Researcher: A tyrosine sits at the end of a target helix, among leucines, a methionine and an alanine, with charged residues nearby. That is our site on the DUF4180 domain-containing protein from Sphingobacterium thalpophilum.

The target sequence is MKIDILKLNDEHIAEVSGDGILLKDLEDGLQIMADCGGVQAYKAILYQENISPDFFELKTRLAGDILQKYTLYDFDIAIVGDFERYNSKSLNDFIFESNKRKKINFVATRDEAIRKLTRS

The starting design, a 92-residue minibinder, is MSEAVKIAKRLYKAQKEFEKAAIELLEILKEEEKKGGELSKEDAKSLIKQVKDVHINFDLFVVRLIKALIEASGDEEEIEELEEILEEYEKQ

The predicted pose of the binder on its target:
Amino acid sequence: MKIDILKLNDEHIAEVSGDGILLKDLEDGLQIMADCGGVQAYKAILYQENISPDFFELKTRLAGDILQKYTLYDFDIAIVGDFERYNSKSLNDFIFESNKRKKINFVATRDEAIRKLTRS
Amino acid sequence: MSEAVKIAKRLYKAQKEFEKAAIELLEILKEEEKKGGELSKEDAKSLIKQVKDVHINFDLFVVRLIKALIEASGDEEEIEELEEILEEYEKQ
């Protein structure tokens, strides 16, 4: 796991990347948050290719469990990926509702992720 | 290893008590940051960060401890107890 720090407008944003799946369960979600916090970042950019497909299966509750913890710790993320390819109404509704809040954002580009995480 | 289960349960309960206190403390510190009470805004921000860091790392420690004890145990009843604690913890 590699963490690159972006400092914009007094915001510390951690860009998290690496080979393969970095987020497959709640422990990984906590570890990412702890590592980002260790470098003064409570906002993070994640990439869809580093996230287990189980996250995008709502019946697994993985996304919900992680969102609950990230809300508890005031940790905001933006996930960069291609989410239009999913033809699931329930997932699309979840993404729409998540994007109305600041906690988990689903975006198409890194620039959009930065804009979402730096907005007040 | 049955003593390990008892210690894991104590640490789980301690983390939940810490979490409750940490949430209440963060509410107070965030109000101090807004209005600038007896703590400066800078001091309030620093304490908020410290409380969040300890809280996050305590949470992570408990999860990892229980998983490690499950992997180290050779006792099926102990494993079942530890797995129940982990499941309850992850649901909370």

How do they meet?

Modeller: All structures and effects on binding here are computed, not measured. The binder has three helices and lays the second across the site. Its His55, Ile56 and Asp59 surround that tyrosine, the target's Tyr73. One end of the contact surface meets the target's Tyr42, and the other reaches its Asp25 and Glu27.

Researcher: What does Q15I do, in the first helix?

Modeller: Predicted affinity is about the same, so the starting design remains the running best. The binder's Gln15 only grazes the target's Tyr73, and isoleucine makes no lasting contact, so the added hydrophobic surface seems to find no partner. The binder's Lys16 also stops sitting near the like-charged target Lys69, with no evident benefit.

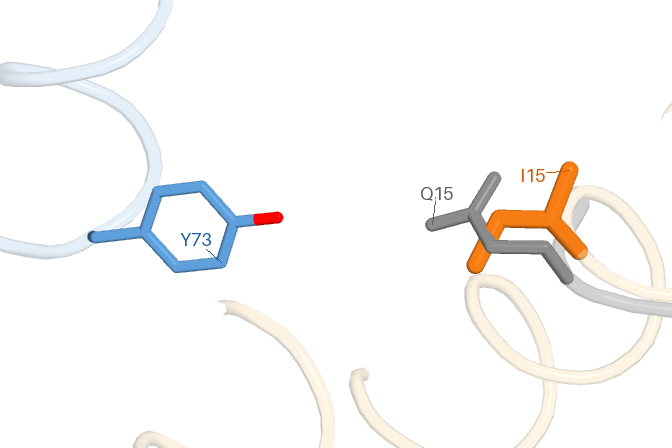
Q15I beside the target's Tyr73, with the old side chain in gray, the new one in orange and target residues in blue. Only one of the repeated predictions is pictured each time, with dashes for its possible hydrogen bonds; a bond that most other predictions lack is treated as absent in the text.

Researcher: And D53T, in the second helix?

Modeller: It is expected to make little difference, and it is not kept. Threonine hydrogen-bonds to the target's Tyr42 just as the binder's Asp53 does, suggesting that this bond needs no negative charge. Elsewhere, the binder's His55 loses its hydrogen bond to target Tyr73, and its Lys67 loses the salt bridge to target Asp25.

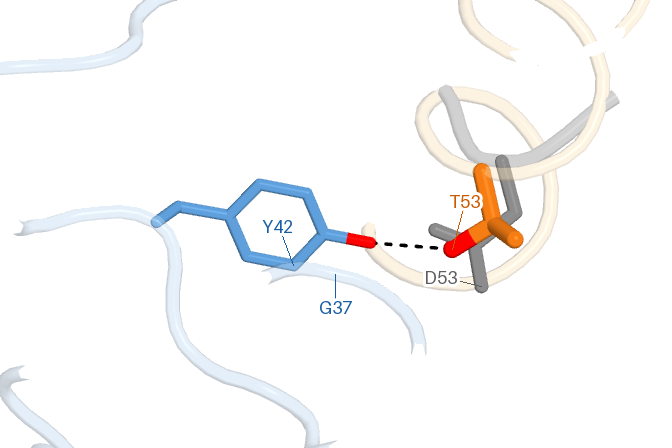
D53T with the target's Gly37 and Tyr42.

Researcher: What about I56L+L60A, in the middle of that helix?

Modeller: This variant is far less likely to bind, by the model, and is dropped. In the running best, Ile56 rests against the target's Met33, Ala34 and Tyr73, and Leu60 against its Leu30 and Gln31. The variant has no reliable bound structure. Leucine branches differently from isoleucine, and alanine covers much less surface than leucine, so poorer hydrophobic packing is plausible, but neither mutation can be singled out.

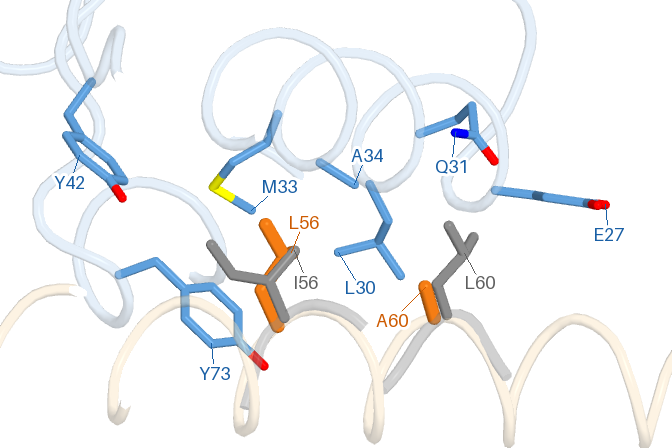
I56L+L60A among target residues including Leu30, Gln31, Met33, Ala34 and Tyr73.

Researcher: How does L60Y fare?

Modeller: Predicted affinity is much lower, so leucine stays. The model cannot place this variant with confidence. My inference is that the space beside the target's Leu30 and Gln31 suits a compact aliphatic side chain better than a rigid ring tipped with a polar hydroxyl.

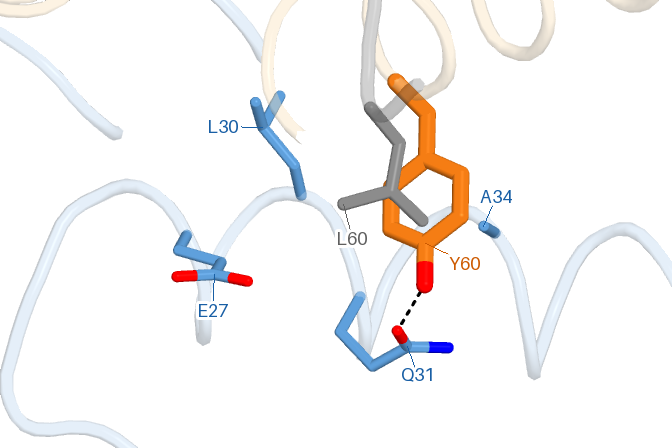
L60Y with the target's Glu27, Leu30, Gln31 and Ala34.

Researcher: What happens with K52D?

Modeller: It is expected to hurt, and it is set aside. The binder's Lys52 lies against the target's Tyr42 and hydrogen-bonds to the backbone of its Tyr73. The new contacts are uncertain, but aspartate is shorter and cannot donate that bond. It may also be repelled by the target's nearby Asp74.

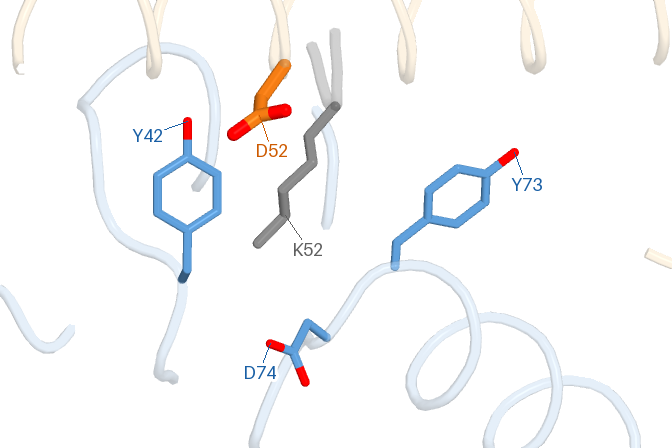
K52D near the target's Tyr42, Tyr73 and Asp74.

Researcher: And K67E, farther along the same helix?

Modeller: That is expected to reduce affinity, so the running best is unchanged. The binder's Lys67 forms salt bridges with the target's Asp25 and Glu27. No dependable arrangement emerges for the variant, but glutamate would presumably turn attraction to this acidic patch into repulsion.

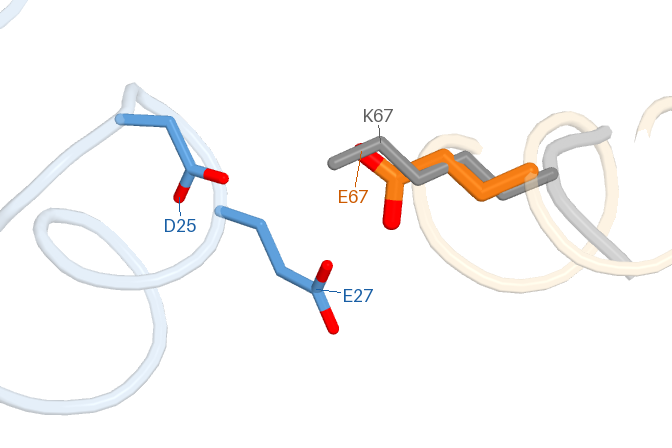
K67E with the target's Asp25 and Glu27.

Researcher: What does the model make of R64N?

Modeller: It predicts far lower affinity, and arginine is retained. The binder's Arg64 lies along the target's Glu27, pairs with its charge and hydrogen-bonds to its Gln31. Asparagine can make hydrogen bonds, but it is neutral and probably too short to bridge those partners. That remains an inference, since the variant's placement is unresolved.

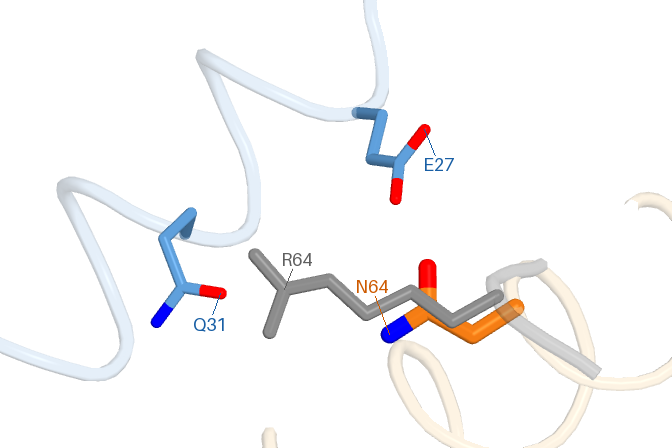
R64N with the target's Glu27 and Gln31.

Researcher: How about I56W+K67H?

Modeller: The pair is expected to hurt badly and is not carried forward. The model settles on no clear complex. Tryptophan may crowd the spot where the binder's Ile56 meets target Met33, Ala34 and Tyr73. Histidine, shorter than lysine and mostly neutral, may fail to hold target Asp25 and Glu27. Either change, or both, could be responsible.

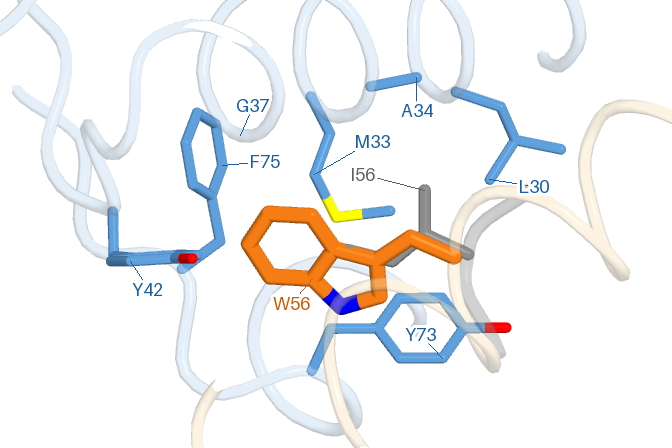
I56W among target residues including Met33, Ala34, Tyr73 and Phe75.

Researcher: What comes of D59W?

Modeller: Predicted affinity is essentially unchanged, and the starting design stays. The binder's Asp59 touches target Leu30 and Tyr73, hydrogen-bonds to that tyrosine and forms a salt bridge with target Lys69. Tryptophan instead lies against the target's Leu26, Glu27 and Leu30, so new packing may offset the lost polar bonds. Other binder residues adjust: Lys52 shifts its packing from target Tyr42 to Tyr73, His55 leaves target Leu72, and Lys16 is no longer near target Lys69.

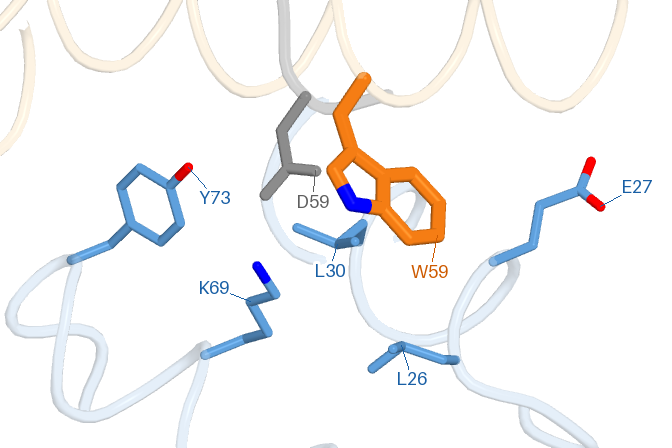
D59W with the target's Leu26, Glu27, Leu30, Lys69 and Tyr73.

Researcher: And K52R?

Modeller: It is expected to enhance affinity, and this variant becomes the running best. Arginine keeps lysine's contact with the target's Tyr42, though not the hydrogen bond to the backbone of target Tyr73. The contacts alone don't explain the gain. Arginine's flat, positive end may suit an aromatic ring with an acid nearby, which would also fit the poorer result with aspartate.

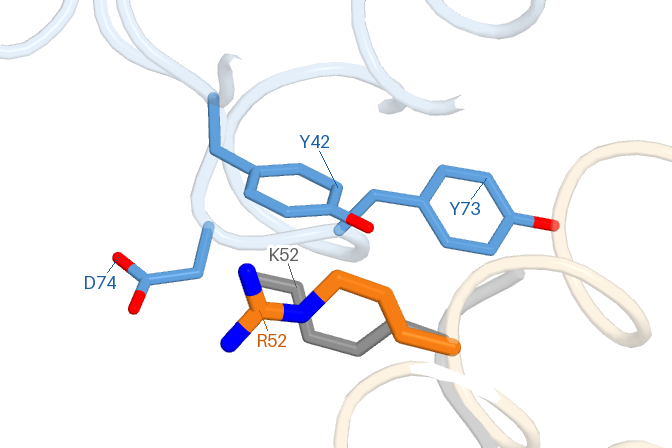
K52R near the target's Tyr42, Tyr73 and Asp74.

Researcher: With Arg52 in place, what does E19S+D59N do?

Modeller: By the model, binding becomes much less likely, so neither mutation is kept. The binder's Glu19, in the first helix, only brushes target Leu72 and Tyr73, and serine shortens it. Asparagine at 59 removes the charge that pairs with target Lys69. Yet tryptophan gives up that salt bridge at no net cost, so its loss is an incomplete explanation. Without a trustworthy structure or either mutation alone, the cause stays open.

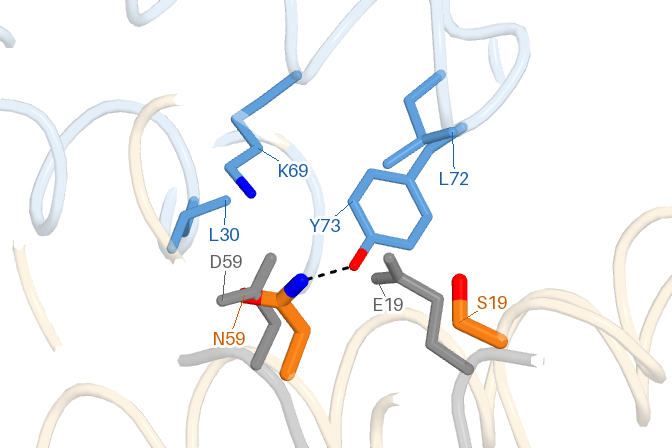
E19S+D59N with the target's Leu30, Lys69, Leu72 and Tyr73.

Researcher: What about L60F+K67H?

Modeller: Predicted affinity is sharply lower, and the variant is discarded. How it would sit on the target is unclear. Phenylalanine may fit poorly where the binder's Leu60 meets target Leu30 and Gln31, while histidine would likely give up the salt bridges to target Asp25 and Glu27. This variant cannot separate the two effects.

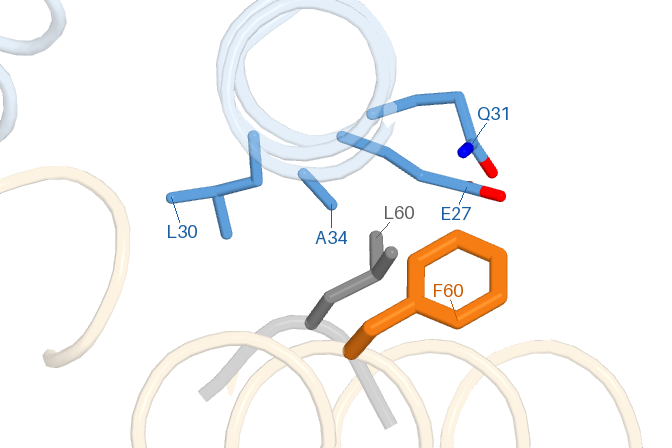
L60F, with the variant laid onto the earlier design's pose, beside the target's Glu27, Leu30, Gln31 and Ala34.

Researcher: What does Q92S do, at the binder's C-terminus?

Modeller: It is expected to help, and Ser92 joins Arg52 in the running best. The binder's Gln92 hardly reaches the target's Gln68, whereas Ser92 makes a backbone hydrogen bond to it. A smaller side chain may let this terminal loop settle closer to the target.

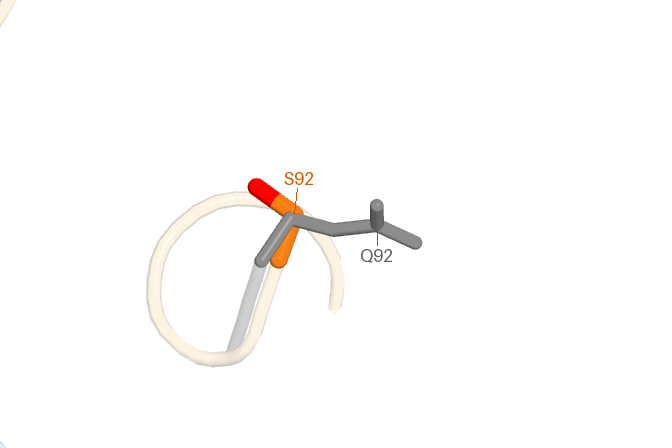
Q92S, with no target residue close enough to be drawn.

Researcher: And H55N, back in the second helix?

Modeller: It is expected to reduce affinity greatly, so histidine stays. The binder's His55 nestles against target Leu72 and Tyr73, while asparagine keeps only Tyr73. The binder's Glu19 gains a salt bridge to target Lys69, contact with Leu72 and a hydrogen bond to Tyr73, but these evidently don't compensate. The histidine ring probably covers this hydrophobic surface in a way a small amide cannot.

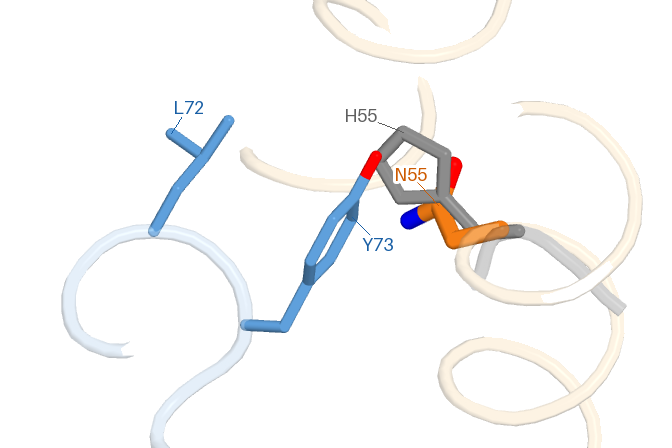
H55N with the target's Leu72 and Tyr73.

Researcher: How does L60F fare alone?

Modeller: Its predicted affinity is far below that of the running best, which stands. This mutation therefore needs no help from K67H to do damage. There is no convincing bound arrangement to inspect, but phenylalanine lacks tyrosine's hydroxyl and still fares badly. That points to the ring's size or shape as the problem beside target Leu30 and Gln31.

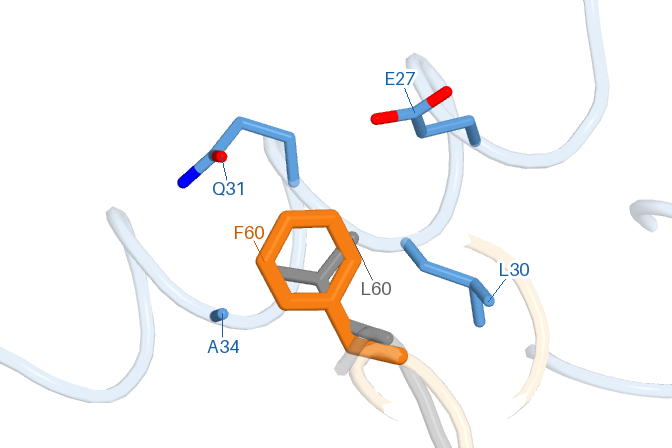
L60F with the target's Glu27, Leu30, Gln31 and Ala34.

Researcher: What happens with K30R+K91S?

Modeller: The variant is about as likely to bind, by the model, and is not adopted. Position 30, in the binder's first helix, makes no consistent contact here as lysine or arginine. In the third helix, Lys91 sits near the target's positive Arg61, while serine skims target Asp65 and Gln68. The binder's Arg52 also gains a hydrogen bond to the backbone of target Tyr73. These changes look favorable but bring no net gain.

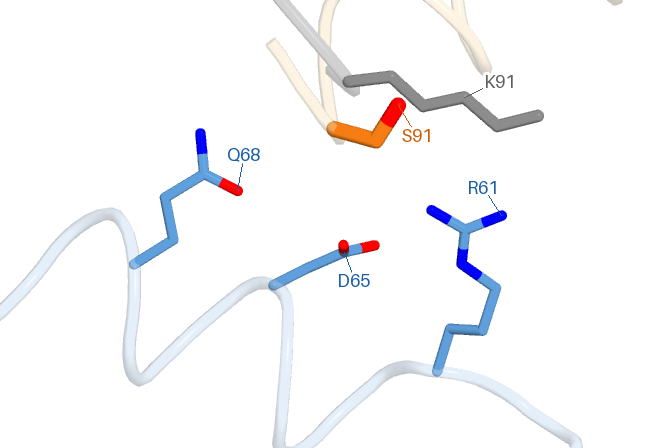
K91S with the target's Arg61, Asp65 and Gln68.

Researcher: And K49N+D59A, both in the second helix?

Modeller: Predicted affinity is higher, and both mutations enter the running best. The binder's Lys49 has only glancing contact with target Gln40 and Tyr42, whereas Asn49 sits against Tyr42. Ala59 keeps the packing with target Leu30 and Tyr73 while losing aspartate's salt bridge and hydrogen bond, perhaps sparing the cost of burying a charge. The first helix engages too: its Glu19 meets target Leu72, its Leu26 touches target Asp74, and its Lys30 forms a salt bridge with that aspartate. The binder's Ser92 loses its bond to target Gln68. Neither mutation can take the credit alone.

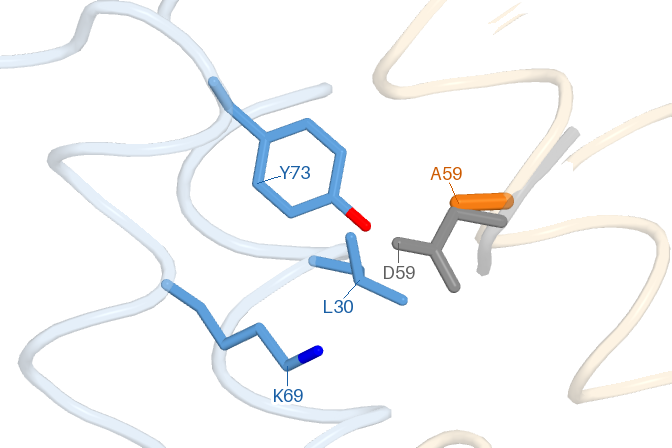
D59A with the target's Leu30, Lys69 and Tyr73.

Researcher: Which design is best overall?

Modeller: The one carrying K49N+K52R+D59A+Q92S. Its predicted affinity is much higher than the starting design's, and its interface is modelled with confidence. In that complex, the binder's Arg52 also forms a salt bridge with target Asp74 and hydrogen-bonds to its backbone, while the binder's Tyr89 and Ser92 make backbone hydrogen bonds to target Lys69.

Its sequence is MSEAVKIAKRLYKAQKEFEKAAIELLEILKEEEKKGGELSKEDAKSLINQVRDVHINFALFVVRLIKALIEASGDEEEIEELEEILEEYEKS

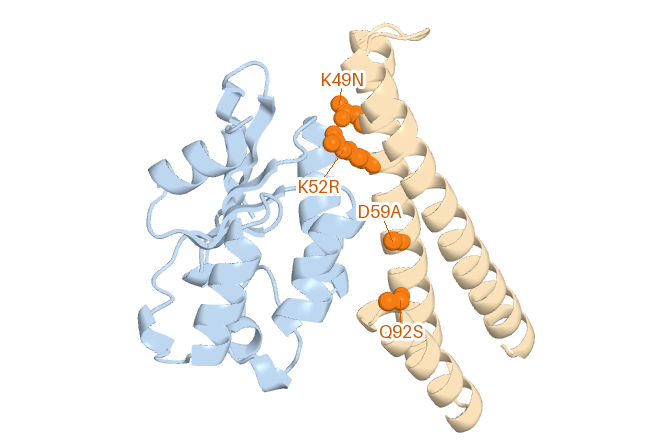
The whole final complex, with the target in pale blue, the binder in pale orange and side chains that differ from the start as orange spheres.

Researcher: So what does this target want from a binder?

Modeller: The predictions favor a helix with a closely fitted center: His55 against target Leu72 and Tyr73, Ile56 against target Met33, Ala34, Tyr73 and Phe75, and Leu60 against target Leu30 and Gln31. They disfavor a small amide at 55 and aromatic rings at 60. The case for isoleucine at 56 rests on its contacts and on paired mutations only.

On either side, they favor long, positive side chains: Arg52 by the target's Tyr42 and Asp74, and Arg64 and Lys67 by the acidic patch of target Asp25 and Glu27. Acids at 52 or 67, and a short neutral residue at 64, are predicted to be worth avoiding.

Binder position 59 appears not to need a charge, and alanine there is favored together with Asn49, though asparagine together with Ser19 is not. At the edges, the predictions accept aspartate or threonine at 53 to hydrogen-bond with target Tyr42, and prefer a small serine to glutamine at the binder's C-terminus.